# Editing a nanobody against a PIN domain-containing protein

The target is a PIN domain-containing protein from Candidatus Woykebacteria: MKLVLDASIILKLVRTENEEDQQIALDILKAFQDNKIDILLPNFWVFEIGNALVTRNVENFVTLYDFLLTVEFPTYTFKSGELISIGELAKEYKVSFYDASYHYLARLTSSTLVTADEKYFEKVKDIGNIRLLKDLELPD

The starting nanobody, numbered sequentially along the chain, is: QVQLVESGGGLVQVGGSLRLSCVVSGSDSPILIMGWYRQAPGKRREMVADINFGGKIRYAGSVKGRFTISRDNAKKTSYLQMNNVKPEDTGVYYCRLLTGSDYWGQGTQVTVSS

Here is the predicted structure of the unmutated complex.
């Protein structure tokens, strides 16, 4: 099973407000670190997450960001042509460049994008290579 | 109401072994990082080892190969196995816990004698 996690999923690792969602995200992390699943992220994920934590004025930014960095997710660096294709995808579906980047990576690598963003899912579900967090089933 | 109970500190001879434990109570949230820091007299507190929820481990270079950290998520406990201890390992060892907040134990003394 090959997954791409968008920012909505990565942020759930450190958000305690919804324990069920956090636990599901932590189960994905455990499965990844136990080599039961593969995860690949765009190389810029660290900047997107860092920005999200800063703009949300998260009190424990340093320690929570350190935790996320300890995971050491494998990353992908897009080529120029791929960046152009991401932009075309973003414009076609009227989604952000960041969201389209995660989804494009999932298509490029025959992976599944996992998202908690239901509005994004409804806009793009016809692309395929996407699943809502609540519908994800991890291998044993 | 989060409480960290450290145990296992004390006197140990150079080249000997010691096992530290930290038991967590009062936390309803998942524990993202469990770790150990130490402070020698006149020095800054430094990281010794930590282990994240998924089992990823980090060690300080000075202890790598001699110390082993582990965690039991069910018992909410971390362990630091200290082998082949050196005089430089003398200090107060603090348990560290990250949930959504950062918590520290009161520390346990480890003294390495010749």
């Amino acid at each position: 099973m090959k997954l791409v996690l968008d920012a909505s999923i990565i942020l759930k690792l450190v958000r305690t407000e919804n324990e069920e969602d956090q636990q599901i995200a932590l189960d994905i992390l455990k499965a990844f670190q136990d080599n039961k699943i593969d995860i690949l992220l765009p190389n810029f994920w660290v900047f997107e997450i860092g920005n999200a934590l800063v703009t949300r004025n998260v009190e424990n930014f340093v320690t929570l960001y350190d935790f996320l960095l300890t995971v050491e997710f494998p990353t992908y660096t897009f080529k120029s042509g791929e960046l152009i294709s991401i932009g075309e995808l973003a414009k076609e579906y009227k989604v952000s460049f960041y969201d389209a980047s995660y989804h494009y990576l999932a298509r490029l690598t025959s992976s599944t994008l996992v998202t908690a963003d239901e509005k994004y899912f409804e806009k793009v579900k016809d692309i395929g290579n996407i699943r809502l967090l609540k519908d994800l089933e991890l291998p044993d | 109401q989060v409480q960290l109970v450290e145990s296992g500190g004390g006197l140990v001879q150079v080249g000997g072994s010691l096992r530290l434990s930290c038991v967590v109570s009062g936390s309803d949230s998942p524990i993202l990082i469990m770790g150990w820091y130490r402070q020698a007299p006149g020095k800054r507190r430094e990281m010794v080892a930590d282990i994240n929820f998924g089992g990823k481990i980090r060690y300080a270079g000075s202890v790598k190969g001699r110390f082993t950290i582990s965690r039991d998520n069910a018992k909410k406990t971390s362990y630091l196995q200290m082998n082949n201890v050196k005089p430089e390992d003398t200090g107060v060892y603090y348990c560290r816990l990250l949930t959504g907040s950062d918590y520290w134990g009161q520390g346990t003394q480890v003294t390495v004698s010749s």

All structures here are predictions, and the binding outcomes are computed from their interfaces rather than measured.

## T99L

The edit T99L falls in the binder's CDR3, where the threonine makes no consistent contact with the target. The variant's predicted affinity is lower than that of the starting design, which we keep. The model cannot place this variant reliably, and with no obvious interaction to lose, the contacts leave the drop unexplained.

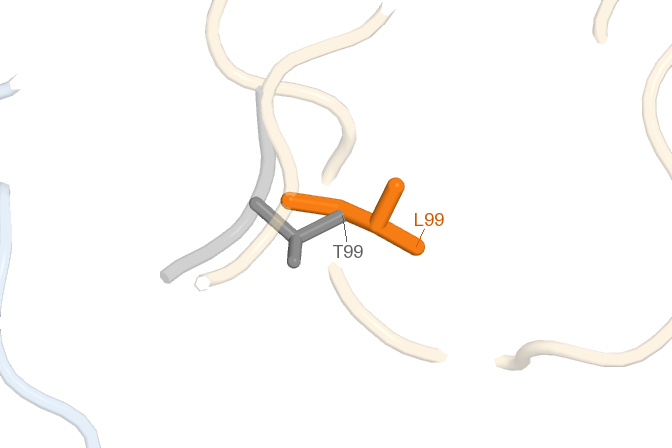
T99L, with no target residue near enough to draw; close-ups show the old side chain in gray, the new one in orange and target residues in blue. The close-ups each come from a single predicted structure, whose polar contacts are dashed; the description keeps to bonds found in a majority of the models.

## D102Y

Further along CDR3, D102 only grazes the target's N60 and T63. With tyrosine there, predicted affinity falls far below that of the starting design, and the docking becomes uncertain. Perhaps the ring is too bulky for this spot, or the small carboxylate matters more than its light contacts suggest.

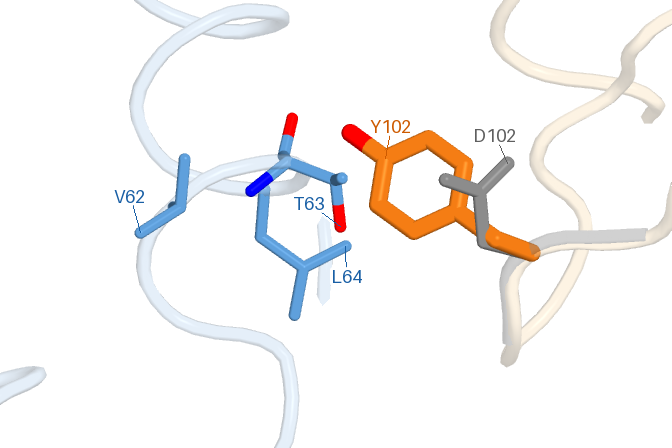
D102Y laid onto the earlier design's pose, beside target residues V62, T63 and L64.

## L32M

In CDR1, L32 rests against the target's V14, L26 and F67, a hydrophobic patch assembled from separate helices. Bearing L32M, the binder is predicted to bind much less strongly than the starting design, so the leucine stays. No dependable pose emerges. Methionine is hydrophobic too, but longer, unbranched and more flexible, which suggests that this patch selects for shape as well as greasiness.

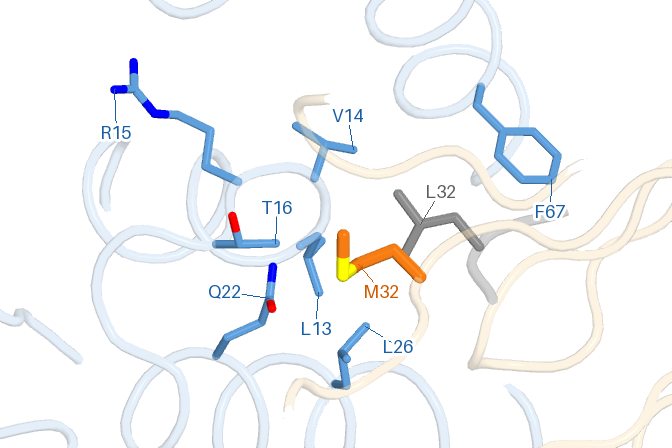
L32M among target residues including V14, L26 and F67.

## R58T

The binder's R58, in CDR2, forms a salt bridge with the target's D66 and lies against T70. The R58T variant is predicted to bind far more weakly than the starting design, and its placement on the target is unresolved. Threonine has neither the charge nor the reach to replace that bridge. The binder's own D50 also sits close to D66, so the arginine may be offsetting a repulsion between two acids.

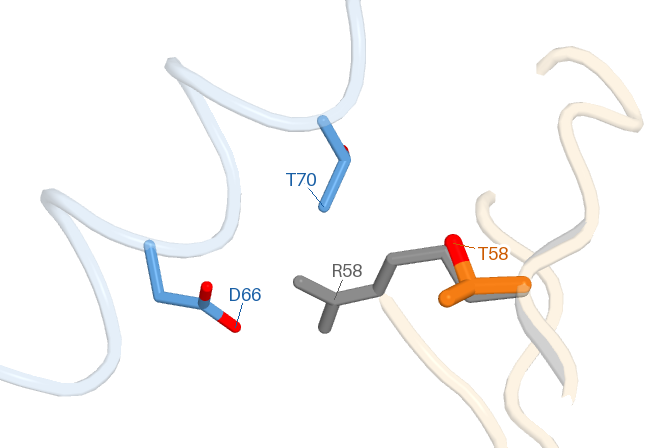
R58T laid onto the earlier design's pose, with target residues D66 and T70.

## R96H

At the base of CDR3, R96 just brushes the target's T63. Changing it to histidine should make binding tighter, by the prediction, and R96H becomes the best design so far. H96 has no persistent target contact itself, but the binder's D102 now hydrogen-bonds to N60 and T63. The benefit therefore looks indirect: removing the long, positive side chain may free the aspartate to face the target.

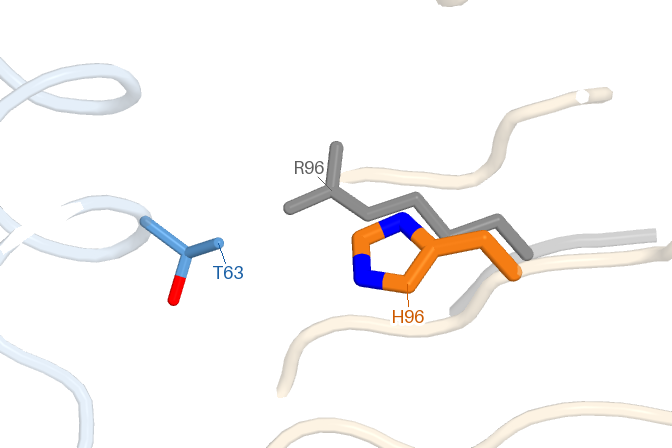
R96H near the target's T63.

## G54D

With H96 in place, G54 in CDR2 hydrogen-bonds through its backbone to the target's Q33. For G54D, computed affinity is far lower than for the best design so far, and the edit is dropped. There is no trustworthy pose to inspect, but the neighbourhood includes the target's L26, L29 and V71. A carboxylate would probably pay heavily for shedding water there, even with the target's K30 nearby.

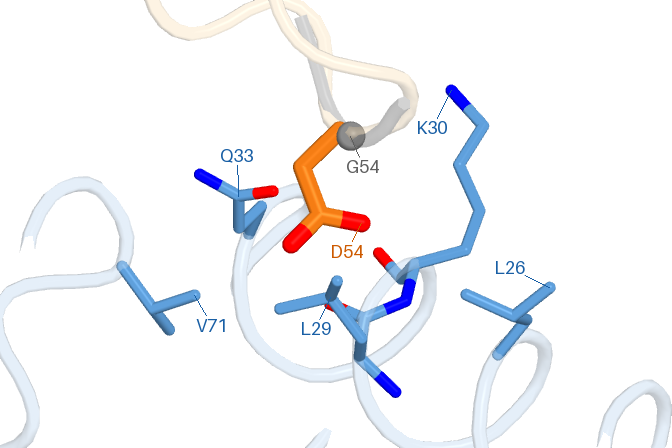
G54D laid onto the earlier design's pose, with target residues L26, L29, K30, Q33 and V71.

## P30K+G55I

P30 in CDR1 sits against the target's Q22 and L26, while G55 in CDR2 makes glancing contact with Q33. Set against the best design so far, the double variant has lower predicted affinity, and neither edit is kept.

K30 lies along Q23 and L26 and hydrogen-bonds to Q23, whereas I55 still hardly reaches Q33. Around the target's T70, the binder's K56 gains packing, but N52 loses its hydrogen bond and R58 its packing. That disturbance of CDR2 may be the cost, though we cannot say which edit is responsible.

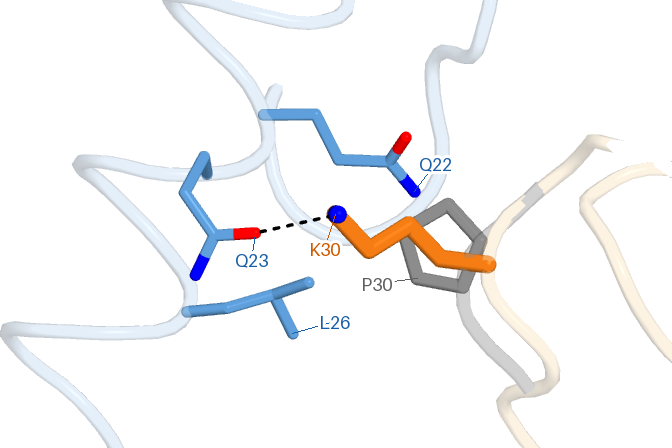
The P30K edit of this pair, beside target residues Q22, Q23 and L26.

## S29G

The binder's S29, in CDR1, has only a faint contact with the target's T16. Bearing S29G, the binder is expected to bind about as strongly as the best design so far, so we retain the serine. The glycine makes no lasting contact, and the hydroxyl apparently contributes little at this edge of the interface.

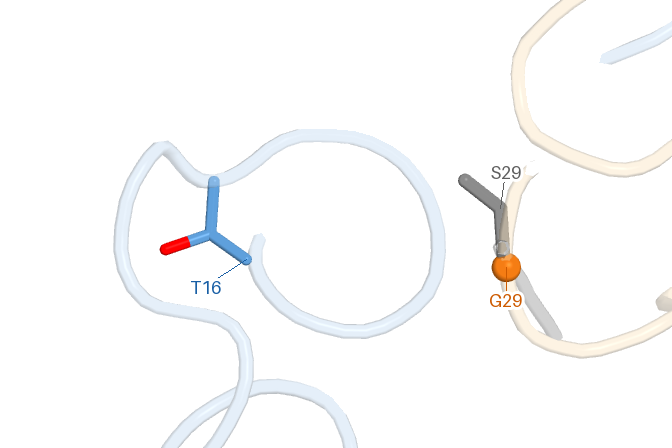
S29G near the target's T16.

## L98N+S101N

Both edits are in CDR3, where L98 nestles against the target's T63, L64 and F67, and S101 skims N60. This variant is predicted to bind much less strongly than the best design so far and is discarded. The model finds no convincing way to dock it. I suspect L98N, which puts a polar amide against a largely hydrophobic helix face, but the two edits are not tested separately.

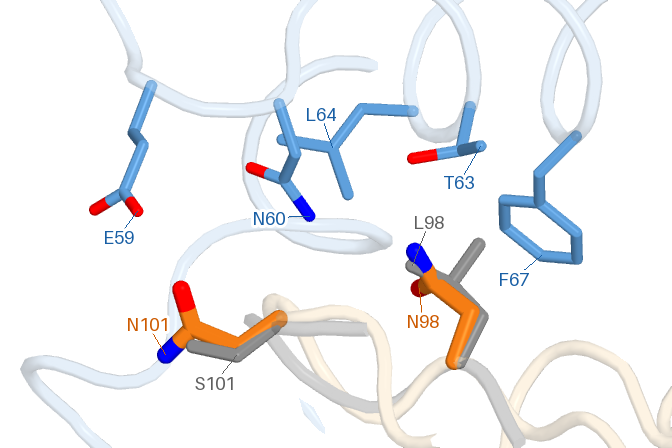
L98N+S101N laid onto the earlier design's pose, with target residues including N60, T63, L64 and F67.

## P30G

This edit removes the side chain of the binder's P30, which contacts the target's Q22 and L26. The prediction is that adding P30G tightens binding, and it joins R96H in the best design so far.

G30 itself scarcely touches those residues, and the binder's L32 loses its contact with L26. In exchange, the binder's F53 settles against L29 and K30, and the backbone of T99 hydrogen-bonds to Q22. Proline restricts the backbone, so releasing it plausibly lets the neighbouring loops seat better.

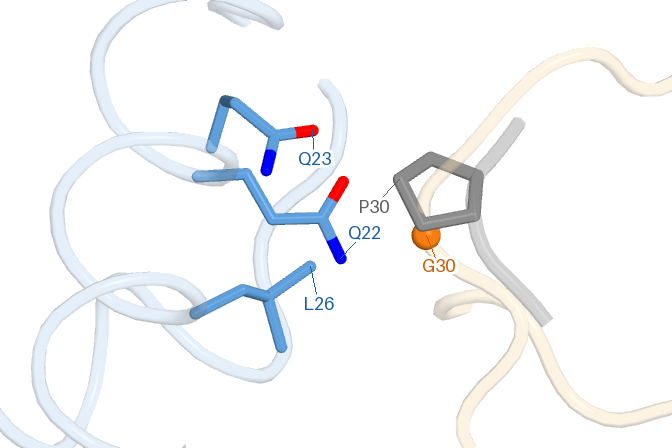
P30G beside target residues Q22, Q23 and L26.

## G30R+N52R

The binder's G30 is in light contact with Q22 and L26, and N52 in CDR2 hydrogen-bonds to the target's T70. With arginine at both positions, modelled affinity is higher than for the best design so far, and both edits are carried forward.

R30 stretches along the target's E19, Q22 and L26, making a salt bridge to E19 and a hydrogen bond to Q22. R52 keeps a hydrogen bond to T70 and adds a salt bridge to D66. Elsewhere, the binder's L32 regains L26 and the F53 backbone bonds to Q33, while D102 loses its bond to N60. Each arginine finds an acidic partner, a reasonable explanation for the gain, but the credit belongs to the pair.

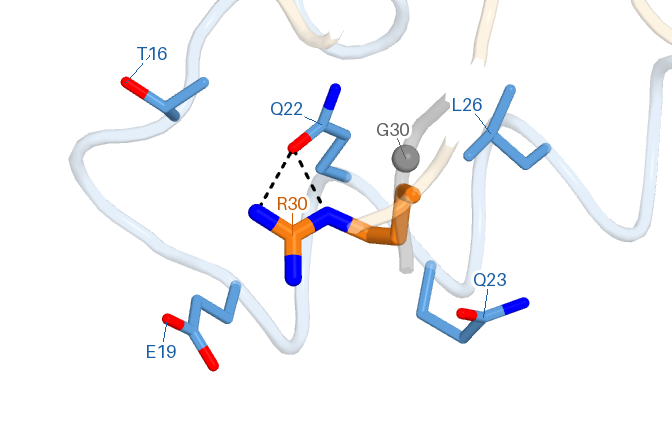
The G30R edit of this pair, with target residues including E19, Q22 and L26.

## F53I

In CDR2, the ring of F53 spans the target's L26, L29, K30 and F67, and its backbone bonds to Q33. The F53I variant has far lower predicted affinity than the best design so far, so phenylalanine stays.

I53 retains F67 and the backbone bond but gives up L26, L29 and K30. The binder also loses the packing of R30 on E19 and of L32 on L26, along with the T99 bond to Q22. Isoleucine seems too short to bridge the two target helices as the ring does.

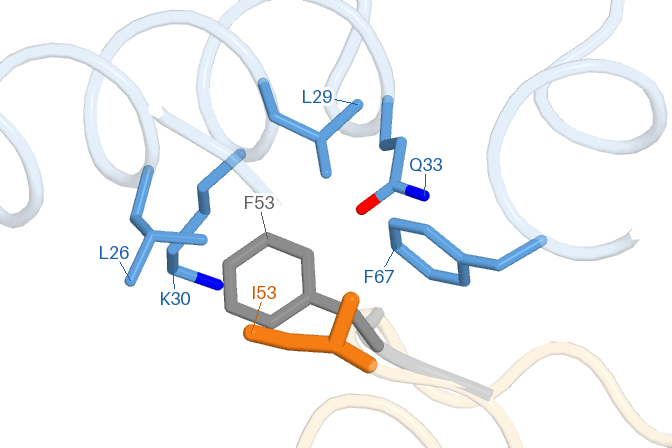
F53I with target residues L26, L29, K30, Q33 and F67.

## R30W

The binder's R30 lies along E19, Q22 and L26, with its salt bridge to E19 and hydrogen bond to Q22. Bearing tryptophan instead, the binder is predicted to bind much more weakly than the best design so far, and we keep the arginine.

W30 contacts Q23 and L26 and hydrogen-bonds to Q23, and the binder's D102 re-engages N60, but the links to E19 and Q22 are gone. Since glycine improves on proline here, filling space is probably not the point. This polar rim may accommodate a flexible, charged chain better than a rigid ring.

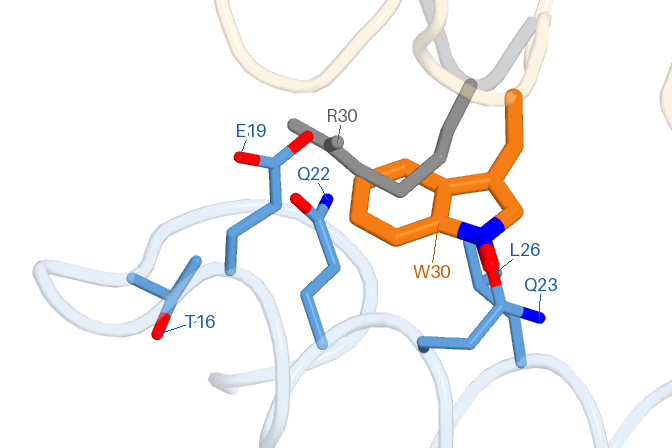
R30W beside target residues including E19, Q22, Q23 and L26.

## G54Y

In the best design so far, the binder's G54 only just reaches the target's Q33. The G54Y variant is predicted to bind more strongly than that design and takes its place.

Y54 packs against L29, K30, Q33 and F67. The binder gives up the packing of R30 on E19 and of F53 on K30, as well as the R52 salt bridge to D66, so the new buried surface presumably outweighs these. Taken with G54D, this suggests that there is room for a side chain here, and that a mostly nonpolar ring suits it where a short acid does not.

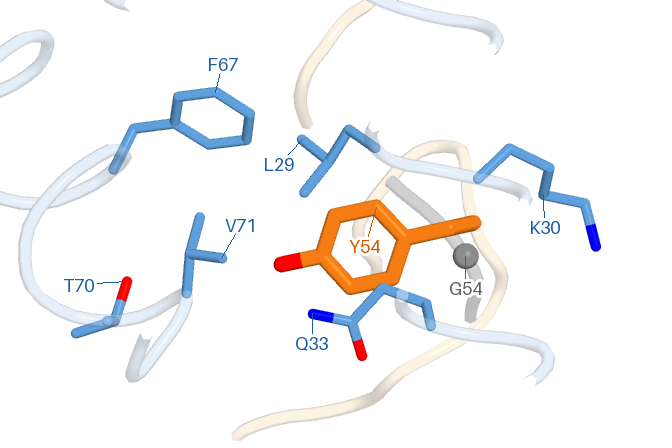
G54Y among target residues including L29, K30, Q33 and F67.

## R52P

The binder's R52 now leans on the target's F67 and hydrogen-bonds to T70. Introducing R52P should weaken binding greatly, according to the model, so the best design so far is unchanged.

P52 makes no sustained contact. The binder's Y54 picks up hydrogen bonds to T70, including its backbone, and packs against V71, but this evidently does not compensate. Asparagine and arginine can both donate a hydrogen bond to T70; proline cannot, and it may also distort CDR2.

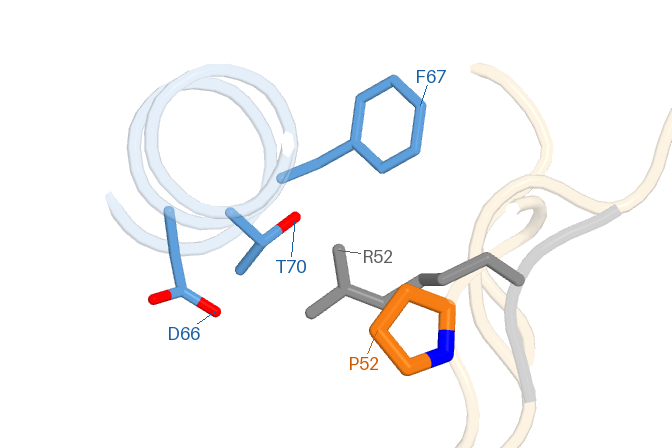
R52P with target residues D66, F67 and T70.

## F53I alongside Y54

With tyrosine next door, the binder's F53 contacts the target's L26, L29 and F67. For F53I in this setting, computed affinity is lower than for the best design so far, and F53 is retained.

I53 holds L26 and F67 but loses L29. Y54 trades its contact with Q33 for packing and a hydrogen bond at the target's L26, and R52 recovers its salt bridge to D66. The penalty is milder than before, possibly because Y54 covers some of the surface that isoleucine leaves bare.

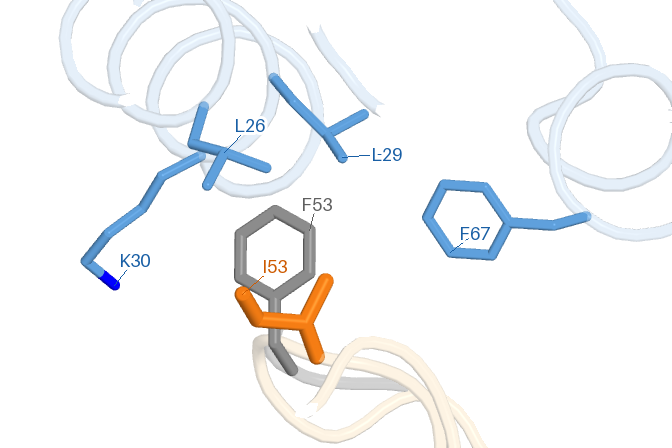
F53I with target residues L26, L29, K30 and F67.

## L32N

The binder's L32 is packed against the target's V14 and F67. The L32N variant's predicted affinity is far below that of the best design so far, and no reliable pose is found. Asparagine is close to leucine in outline, but its amide would probably lack partners on this patch. Together with L32M, it implies that the site needs both leucine's shape and its hydrophobicity.

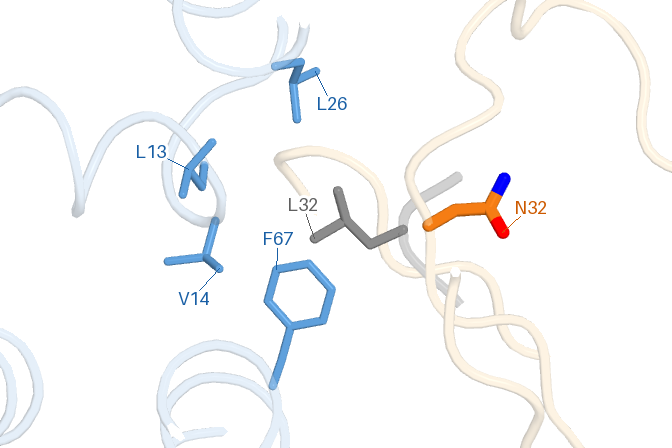
L32N with target residues L13, V14, L26 and F67.

## The final design and what the target wants

The best design overall is P30R+N52R+G54Y+R96H relative to the start, with a confidently modelled interface and far stronger predicted binding: QVQLVESGGGLVQVGGSLRLSCVVSGSDSRILIMGWYRQAPGKRREMVADIRFYGKIRYAGSVKGRFTISRDNAKKTSYLQMNNVKPEDTGVYYCHLLTGSDYWGQGTQVTVSS

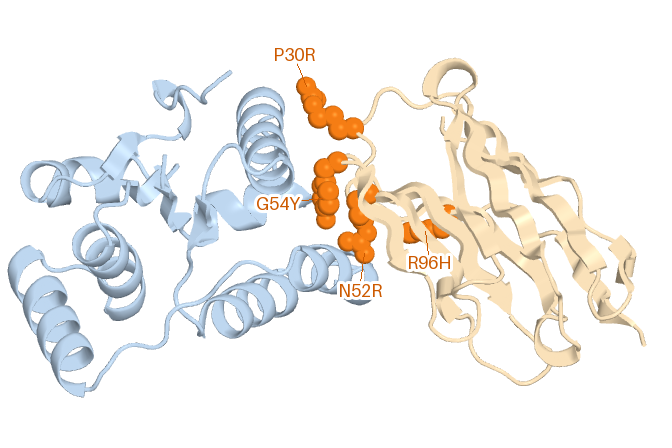
The whole final complex, with the target in pale blue, the binder in pale orange and the side chains that differ from the start as orange spheres.

The predictions favor a hydrophobic centre built around the target's F67, which the binder's L32, I33, R52, F53, Y54 and L98 all touch. They prefer leucine at binder position 32, against V14, and aromatic rings at 53 and 54, covering the helix that carries L26, L29, K30 and Q33. Leucine at 98, against T63 and L64, also looks worth keeping, though it is changed only as part of a pair.

Around that centre, the predictions favor polar side chains on the binder: arginine at 58 for the target's D66, a hydrogen-bond donor at 52 for T70, and arginine at 30 along Q22, Q23 and L26. The salt bridges first made by R30 and R52 are absent from the final model, so neither appears essential. In CDR3, the favored arrangement has histidine at 96, aspartate at 102 bonding to T63, and the G100 backbone bonding to N60.

The predictions argue against methionine or asparagine at binder position 32, isoleucine at 53, aspartate at 54 and threonine at 58. They also disfavor proline at 30 or 52, tryptophan at 30, leucine at 99 and tyrosine at 102.